# Mutating a nanobody against ribosomal protein S17e

The starting design is a nanobody (VHH) that sits across a helix and a neighbouring strand of its target, the 30S ribosomal protein S17e from Chitinophagaceae. All structures and outcomes here are computed predictions, judged at the interface, and none is a measurement.

Target sequence, possibly one domain of the protein: MAYFIVTVKENKAGAKRRRKLVVVSRGKPEAMVSIQDMCRGTGFIPDYKTVNEITPHRYFKVVGALLGRTVNQSAA

Starting nanobody: QVQLQESGGGLVQAGGSLRLSCAASGRTSSIDVLGWFRKAPGKEREFVAAIISDNGKTYYADSVKGRFAFSRDNAKNTVYLQMNSLKPEDTAVYYCVAIVYTSGRGRDYNQKYYWGQGTQVTVSS

Numbering runs sequentially along each chain, without an antibody scheme. The nanobody's V33, F47, A50, I52 and Y59 surround the target's F60, while its F37, Y113 and W115 cover the target's V63, G64 and L67 further along. CDR3 meets the target's V22–V24 strand through Y101, N110 and Q111.

Every mutation is in the nanobody. Each mutant is built on, and compared with, the template: the best design so far.

## 1. A50S + I99Y

Problem: A50 in CDR2 rests against the target's F60, and I99 in CDR3 grazes the target's Y59 and F60. What do serine and tyrosine do here?

Solution: The mutant ranks far lower, and no reliable binding pose emerges. A hydroxyl may be unwelcome against F60, or the added ring may crowd the helix.

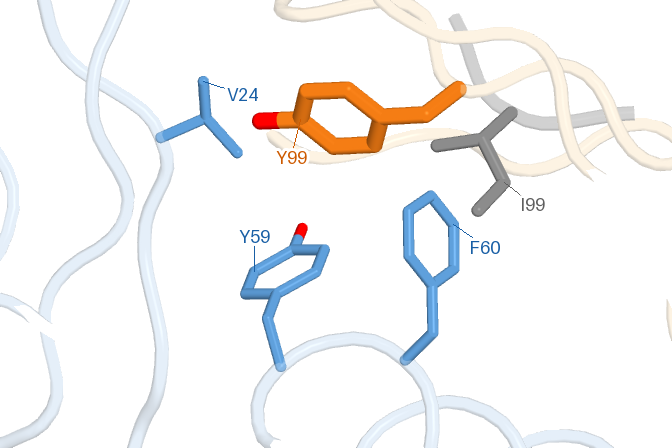
I99Y near the target's V24, Y59 and F60, with the old side chain gray, the new one orange and target residues blue. The close-ups each come from a single predicted structure, whose polar contacts are dashed; some don't hold up in repeat predictions, and the text doesn't count them.

## 2. Y101L + Y113N

Problem: In CDR3, Y101 hydrogen-bonds to the target's Y3 and lies against its V24, while Y113 covers the target's V63 and L67. How do leucine and asparagine compare?

Solution: They are expected to hurt badly, leaving the docking uncertain. Both aromatic rings are gone, and polar asparagine is probably a poor cover for hydrophobic side chains.

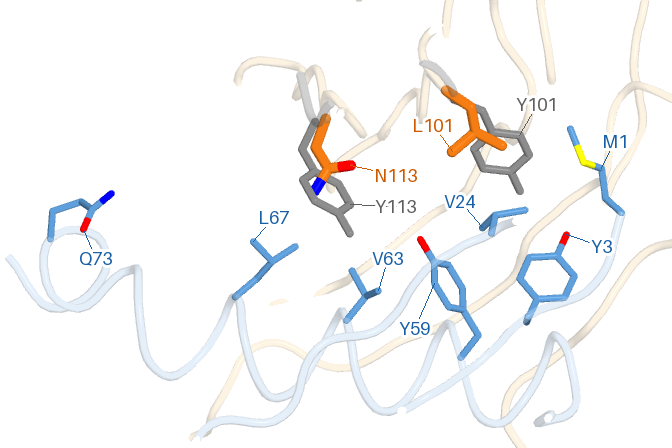
Y101L and Y113N with the target's Y3, V24, V63 and L67.

## 3. Y109L + Y113R

Problem: Y109 in CDR3 only brushes the target's M38, whereas Y113 sits on its V63 and L67. What if they become leucine and arginine?

Solution: This pair ranks much lower and cannot be placed with confidence. Burying a charge against that nonpolar patch is a plausible cost, though Y109L may contribute.

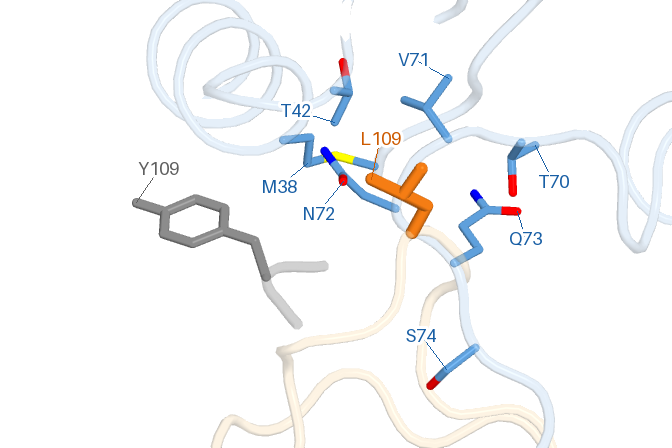
Y109L near the target's M38 and T42, with the mutant overlaid on the template's pose.

## 4. Y59W + Y101M

Problem: The nanobody's Y59, in CDR2, lies on the target's P56 and F60, and Y101 meets the target's Y3 and V24. How do tryptophan and methionine fare?

Solution: The ranking falls steeply, with no dependable pose. Tryptophan may be too broad for its site, and flexible methionine may not replace a flat ring.

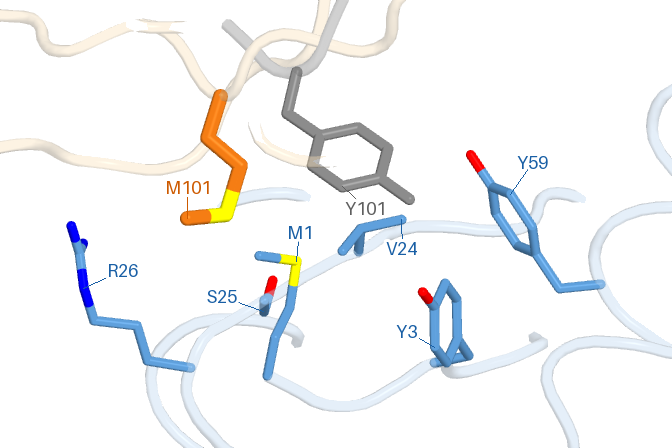
Y101M with the target's M1, Y3, V24 and Y59.

## 5. Y59G + D108N

Problem: The nanobody's Y59 leans on the target's P56 and F60, while D108 in CDR3 has no lasting target contact. What follows from glycine and asparagine?

Solution: A large drop in rank follows, and the complex is left unresolved. Glycine is the likelier cause, since it removes a side chain that covers the start of the target's helix.

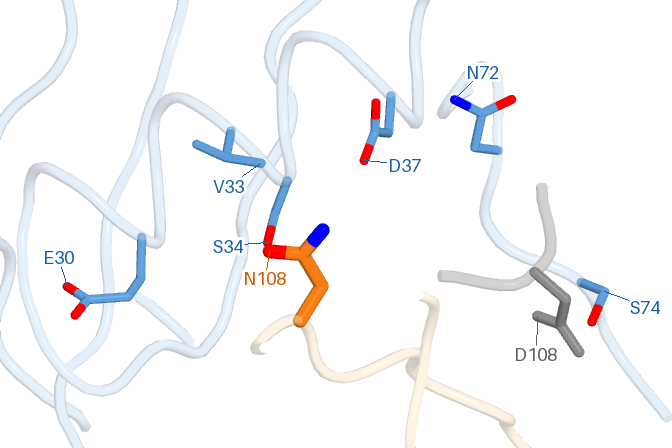
D108N near the target's E30, S34 and D37, with the mutant overlaid on the template's pose.

## 6. R107G + N110I

Problem: R107 in CDR3 has no steady partner, but N110 touches the target's V23 and M38 and hydrogen-bonds to its V24 backbone. What do glycine and isoleucine change?

Solution: The mutant ranks lower. G107 gains a backbone-to-backbone hydrogen bond with the target's R26, but I110 loses steady contact, and Y101 switches its hydrogen bond from the target's Y3 to the target's Y59. Isoleucine's side chain cannot bond to the strand, which may outweigh the gains.

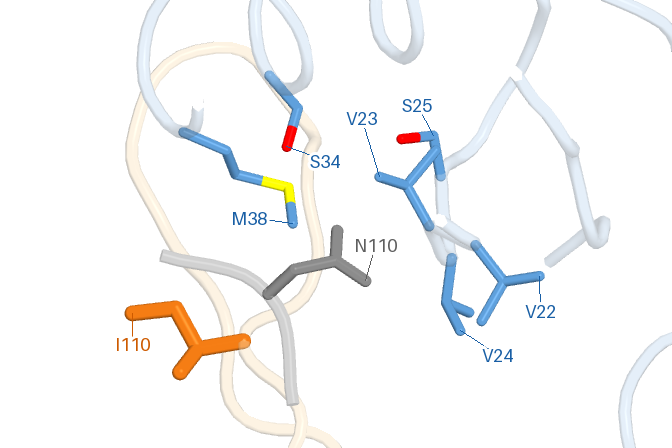
N110I beside the target's V23, V24, S34 and M38.

## 7. A50S + Y113F

Problem: A50 contacts the target's F60, and Y113 its V63 and L67. What happens when the first gains a hydroxyl and the second loses one?

Solution: Together they are expected to hurt greatly, and no trustworthy pose is found. A50S is shared with mutant 1, which casts suspicion on a polar group beside F60 without proving the case.

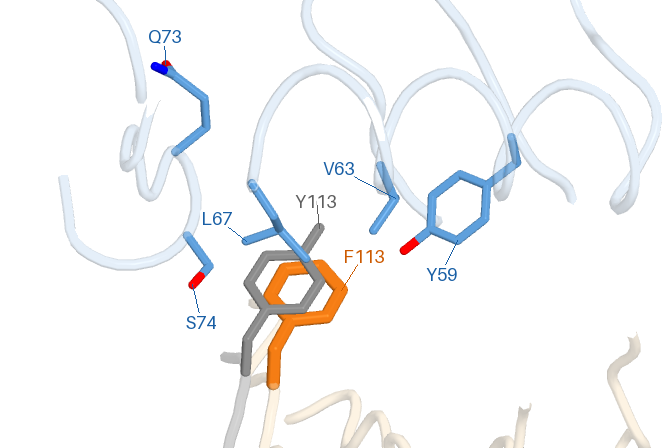
Y113F with the target's Y59, V63 and L67.

## 8. Y101F + Y113F

Problem: Y101 bonds to the target's Y3 and touches its V24, while Y113 lies over its V63 and L67. What if both become phenylalanine?

Solution: The mutant ranks higher and becomes the template, carrying both mutations forward. F101 packs against Y3 and V24, and F113 keeps V63 and L67. The nanobody's I52 also reaches the target's P56, and Q111 its V24. These sites seem to need the rings more than the hydroxyls. With Y113F tolerated here, A50S looks more responsible for mutant 7.

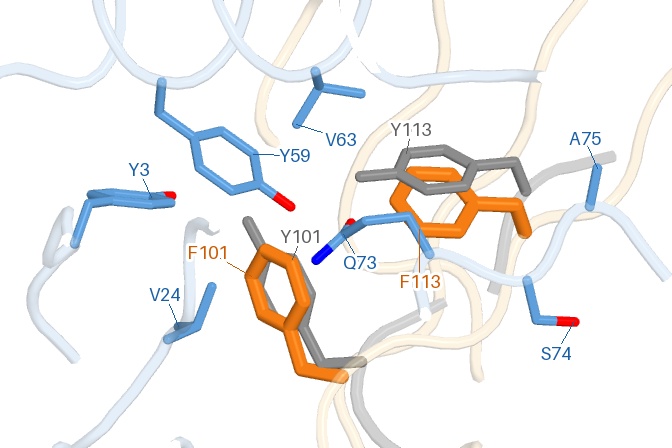
Y101F and Y113F with the target's Y3, V24, Y59 and V63.

## 9. F101R + R107Q

Problem: F101 now rests on the target's Y3 and V24, and R107 skims its T42. How do arginine and glutamine perform?

Solution: They rank far below the template, without a credible pose. Arginine at 101 puts a charge on a largely nonpolar site, probably a greater disturbance than the peripheral change at 107.

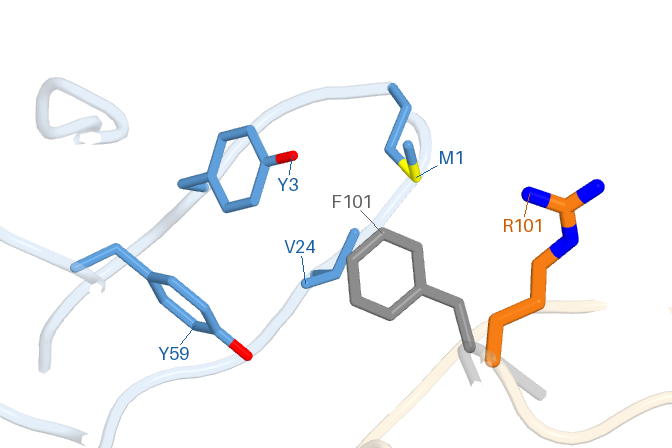
F101R with the target's M1, Y3, V24 and Y59.

## 10. V33Y + Y109Q

Problem: The nanobody's V33, in CDR1, touches the target's F60, and in this template Y109 lies against the target's M38. What do tyrosine and glutamine bring?

Solution: They are expected to hurt. Y33 hydrogen-bonds to the target's Y3 and packs against its Y3, Y59 and F60. However, the nanobody's I52 loses the target's P56 and F60, and Q109 hardly reaches M38. The larger ring may win its contacts by displacing existing ones.

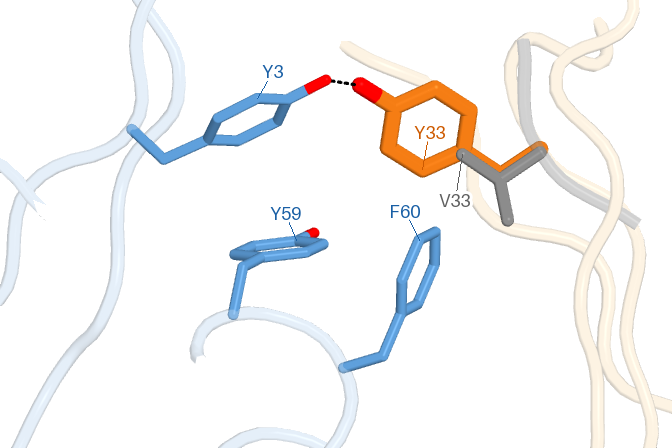
V33Y with the target's Y3, Y59 and F60.

## 11. Y109K + Q111Y

Problem: Y109 contacts the target's M38, while Q111 hydrogen-bonds to the target's V22 backbone and Y59 and touches its V24. What is the effect of lysine and tyrosine?

Solution: The mutant ranks much lower, its placement uncertain. Glutamine links the target's strand and helix, and a rigid ring probably cannot reproduce that geometry. Lysine may also suit M38 poorly.

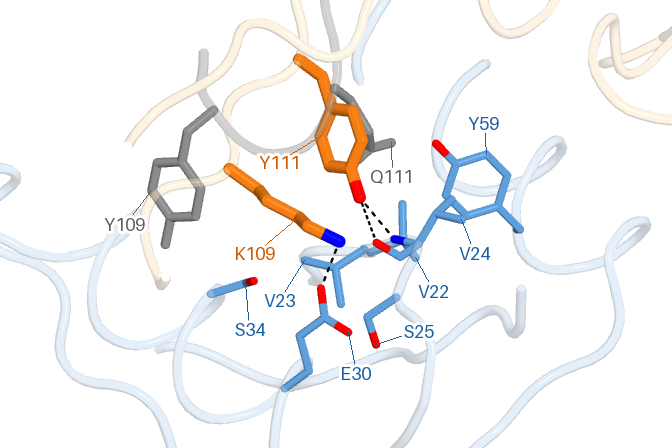
Y109K and Q111Y with the target's V22, V24, S34 and Y59.

## 12. F101L + F113L

Problem: F101 covers the target's Y3 and V24, and F113 its V63 and L67. How does leucine do at both positions?

Solution: It is expected to hurt severely, and no convincing complex forms. Leucine is hydrophobic too, so the size or flatness of a ring appears to matter at one site or both.

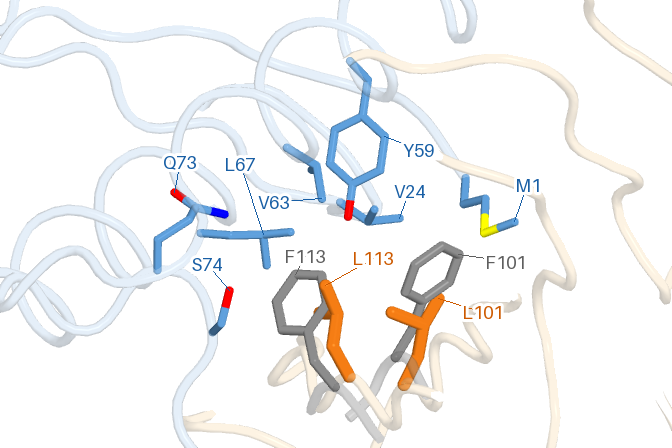
F101L and F113L with the target's V24, Y59, V63 and L67.

## 13. N110A + Y114G

Problem: N110 touches the target's V23 and bonds to its V24 backbone, while Y114 in CDR3 makes no regular contact. What do alanine and glycine do?

Solution: The result ranks lower. A110 keeps V23 but loses the hydrogen bond, and G114 just grazes the target's S74. The nanobody's K112 and F113 pick up the target's tail, while I52 loses the target's P56 and Q111 its V24. The missing bond may matter, as in mutant 6, or glycine may loosen the loop.

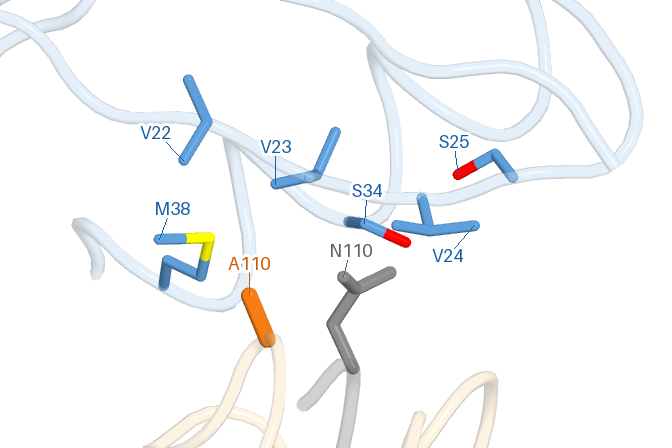
N110A beside the target's V23, V24 and S34.

## 14. I52V + R107Q

Problem: I52 in CDR2 contacts the target's P56 and F60, and R107 glances off its T42. How do valine and glutamine compare?

Solution: The ranking is essentially unchanged, and the template stays. V52 keeps F60 but not P56, and Q107 brushes the target's D37. Both changes seem tolerated, which points to F101R as the trouble in mutant 9.

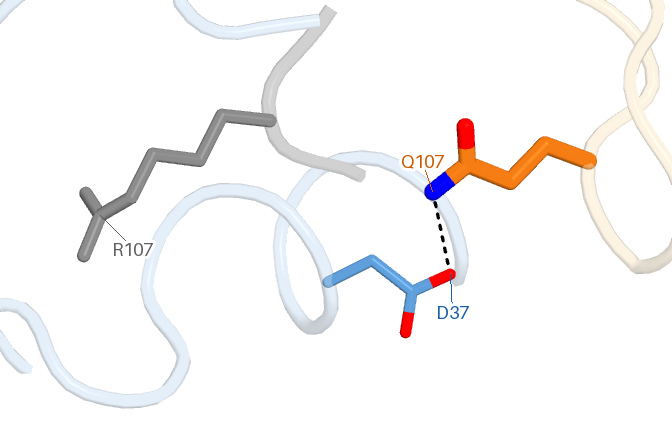
R107Q near the target's D37, with the template overlaid on the mutant's pose.

## 15. S103E + D108N

Problem: S103 in CDR3 has no stable contact, and D108 now lightly touches the target's S74. What comes of glutamate and asparagine?

Solution: They are expected to help, and both pass into the new template. E103 packs against the target's M1 and S25 and hydrogen-bonds to its R26 backbone. N108 has no steady partner, but N110 gains a hydrogen bond to the target's S34. Glutamate's reach plausibly adds an anchor despite the like charge of the target's E30 nearby, though neither mutation is tested alone.

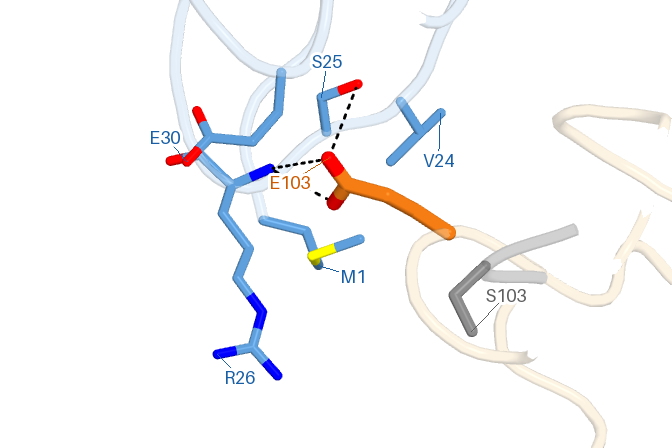
S103E with the target's M1, S25, R26 and E30.

## 16. N110W + F113W

Problem: N110 touches the target's V23 and bonds to its V24 backbone and S34, while F113 sits on its V63 and L67. What happens with tryptophan at both?

Solution: The mutant ranks far lower, and the pose shifts. W110 leaves the strand for the target's D37 and Q73–A75, while W113 keeps V63 but trades L67 for Q73. The bulky rings probably cannot fit the original arrangement, and the hydrogen bonds at 110 are lost.

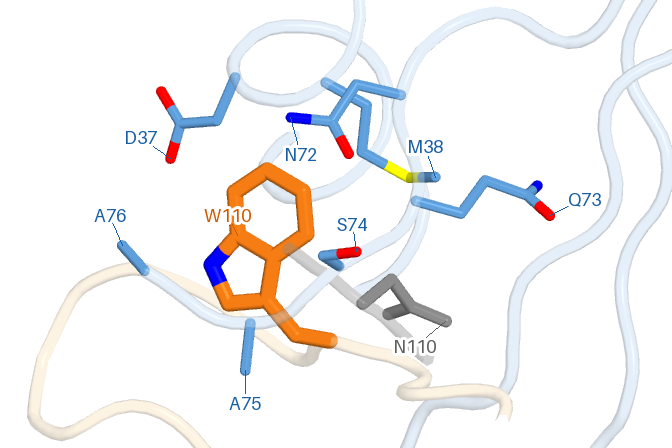
N110W with the target's D37, Q73, S74 and A75.

## 17. V33K + Y59L

Problem: The nanobody's V33 touches the target's F60, and its Y59 spans the target's P56, H57 and F60. How do lysine and leucine fare?

Solution: A steep fall in rank results. L59 keeps the same partners, but K33 leaves F60 for the target's Y3. Meanwhile, F101, E103 and N110 lose their packing against the target's Y3, M1 and V23, respectively. Lysine may be unsettling CDR3, although leucine is not cleared.

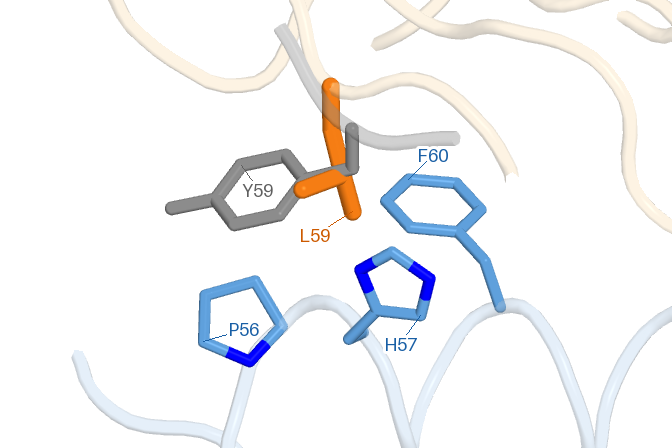
Y59L with the target's P56, H57 and F60.

## 18. A50Y + Q111V

Problem: A50 abuts the target's F60, and Q111 hydrogen-bonds to the target's V22 backbone and Y59. What do tyrosine and valine change?

Solution: They are expected to hurt heavily, and the nanobody finds no reliable placement. Tyrosine probably overfills the space beside F60, and valine cannot make glutamine's side-chain hydrogen bonds.

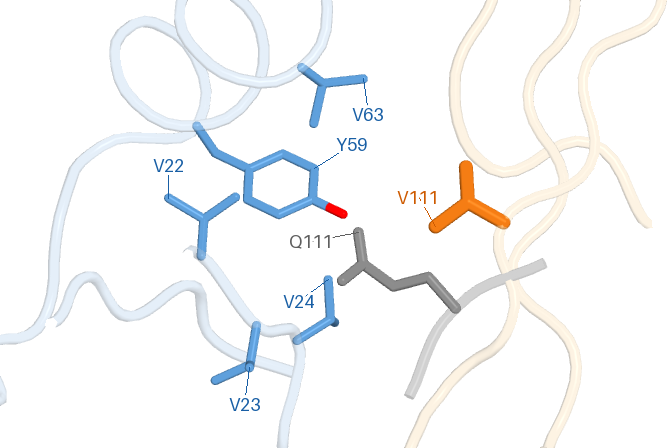
Q111V with the target's V22, V24 and Y59.

## What this target wants

The best design is mutant 15, which carries Y101F + S103E + D108N + Y113F. It ranks far higher than the start, and its interface is predicted with confidence.

Final nanobody: QVQLQESGGGLVQAGGSLRLSCAASGRTSSIDVLGWFRKAPGKEREFVAAIISDNGKTYYADSVKGRFAFSRDNAKNTVYLQMNSLKPEDTAVYYCVAIVFTEGRGRNYNQKFYWGQGTQVTVSS

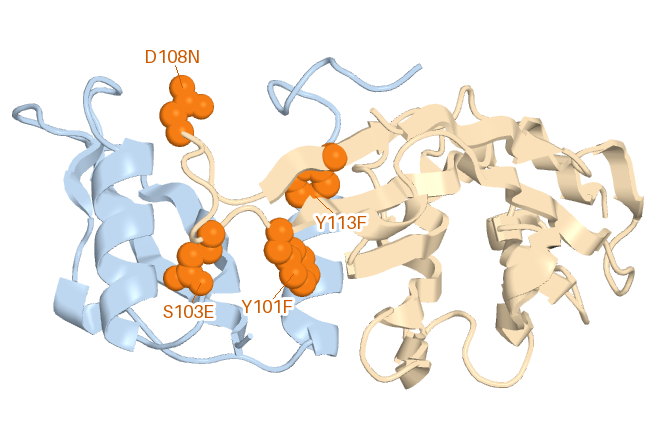
The final complex, with the target pale blue, the nanobody pale orange and side chains that differ from the start as orange spheres.

Because mutations come in pairs, preferences at single positions are inferences. Around the target's F60, the predictions favor a close-fitting hydrophobic cradle: the nanobody's V33, F47, A50 and Y59, with isoleucine or valine at 52. Its framework F37 and W115, never varied, cover the target's V63, G64 and L67.

In CDR3, they favor phenylalanine at 101, against the target's Y3 and V24, and at 113, against its V63 and L67. The nanobody's N110 and Q111 supply amides that hydrogen-bond to the target's strand backbone. Glutamate at 103, paired with asparagine at 108, extends the interface to the target's M1, S25 and R26.

The predictions argue against charged or aliphatic replacements for the rings at 101 and 113, polar or bulky groups at 33 and 50, and giving up the amides at 110 and 111. Every mutant that replaces the nanobody's Y59 or Y109 also ranks lower. New contacts appear to help only when the existing packing and strand hydrogen bonds survive.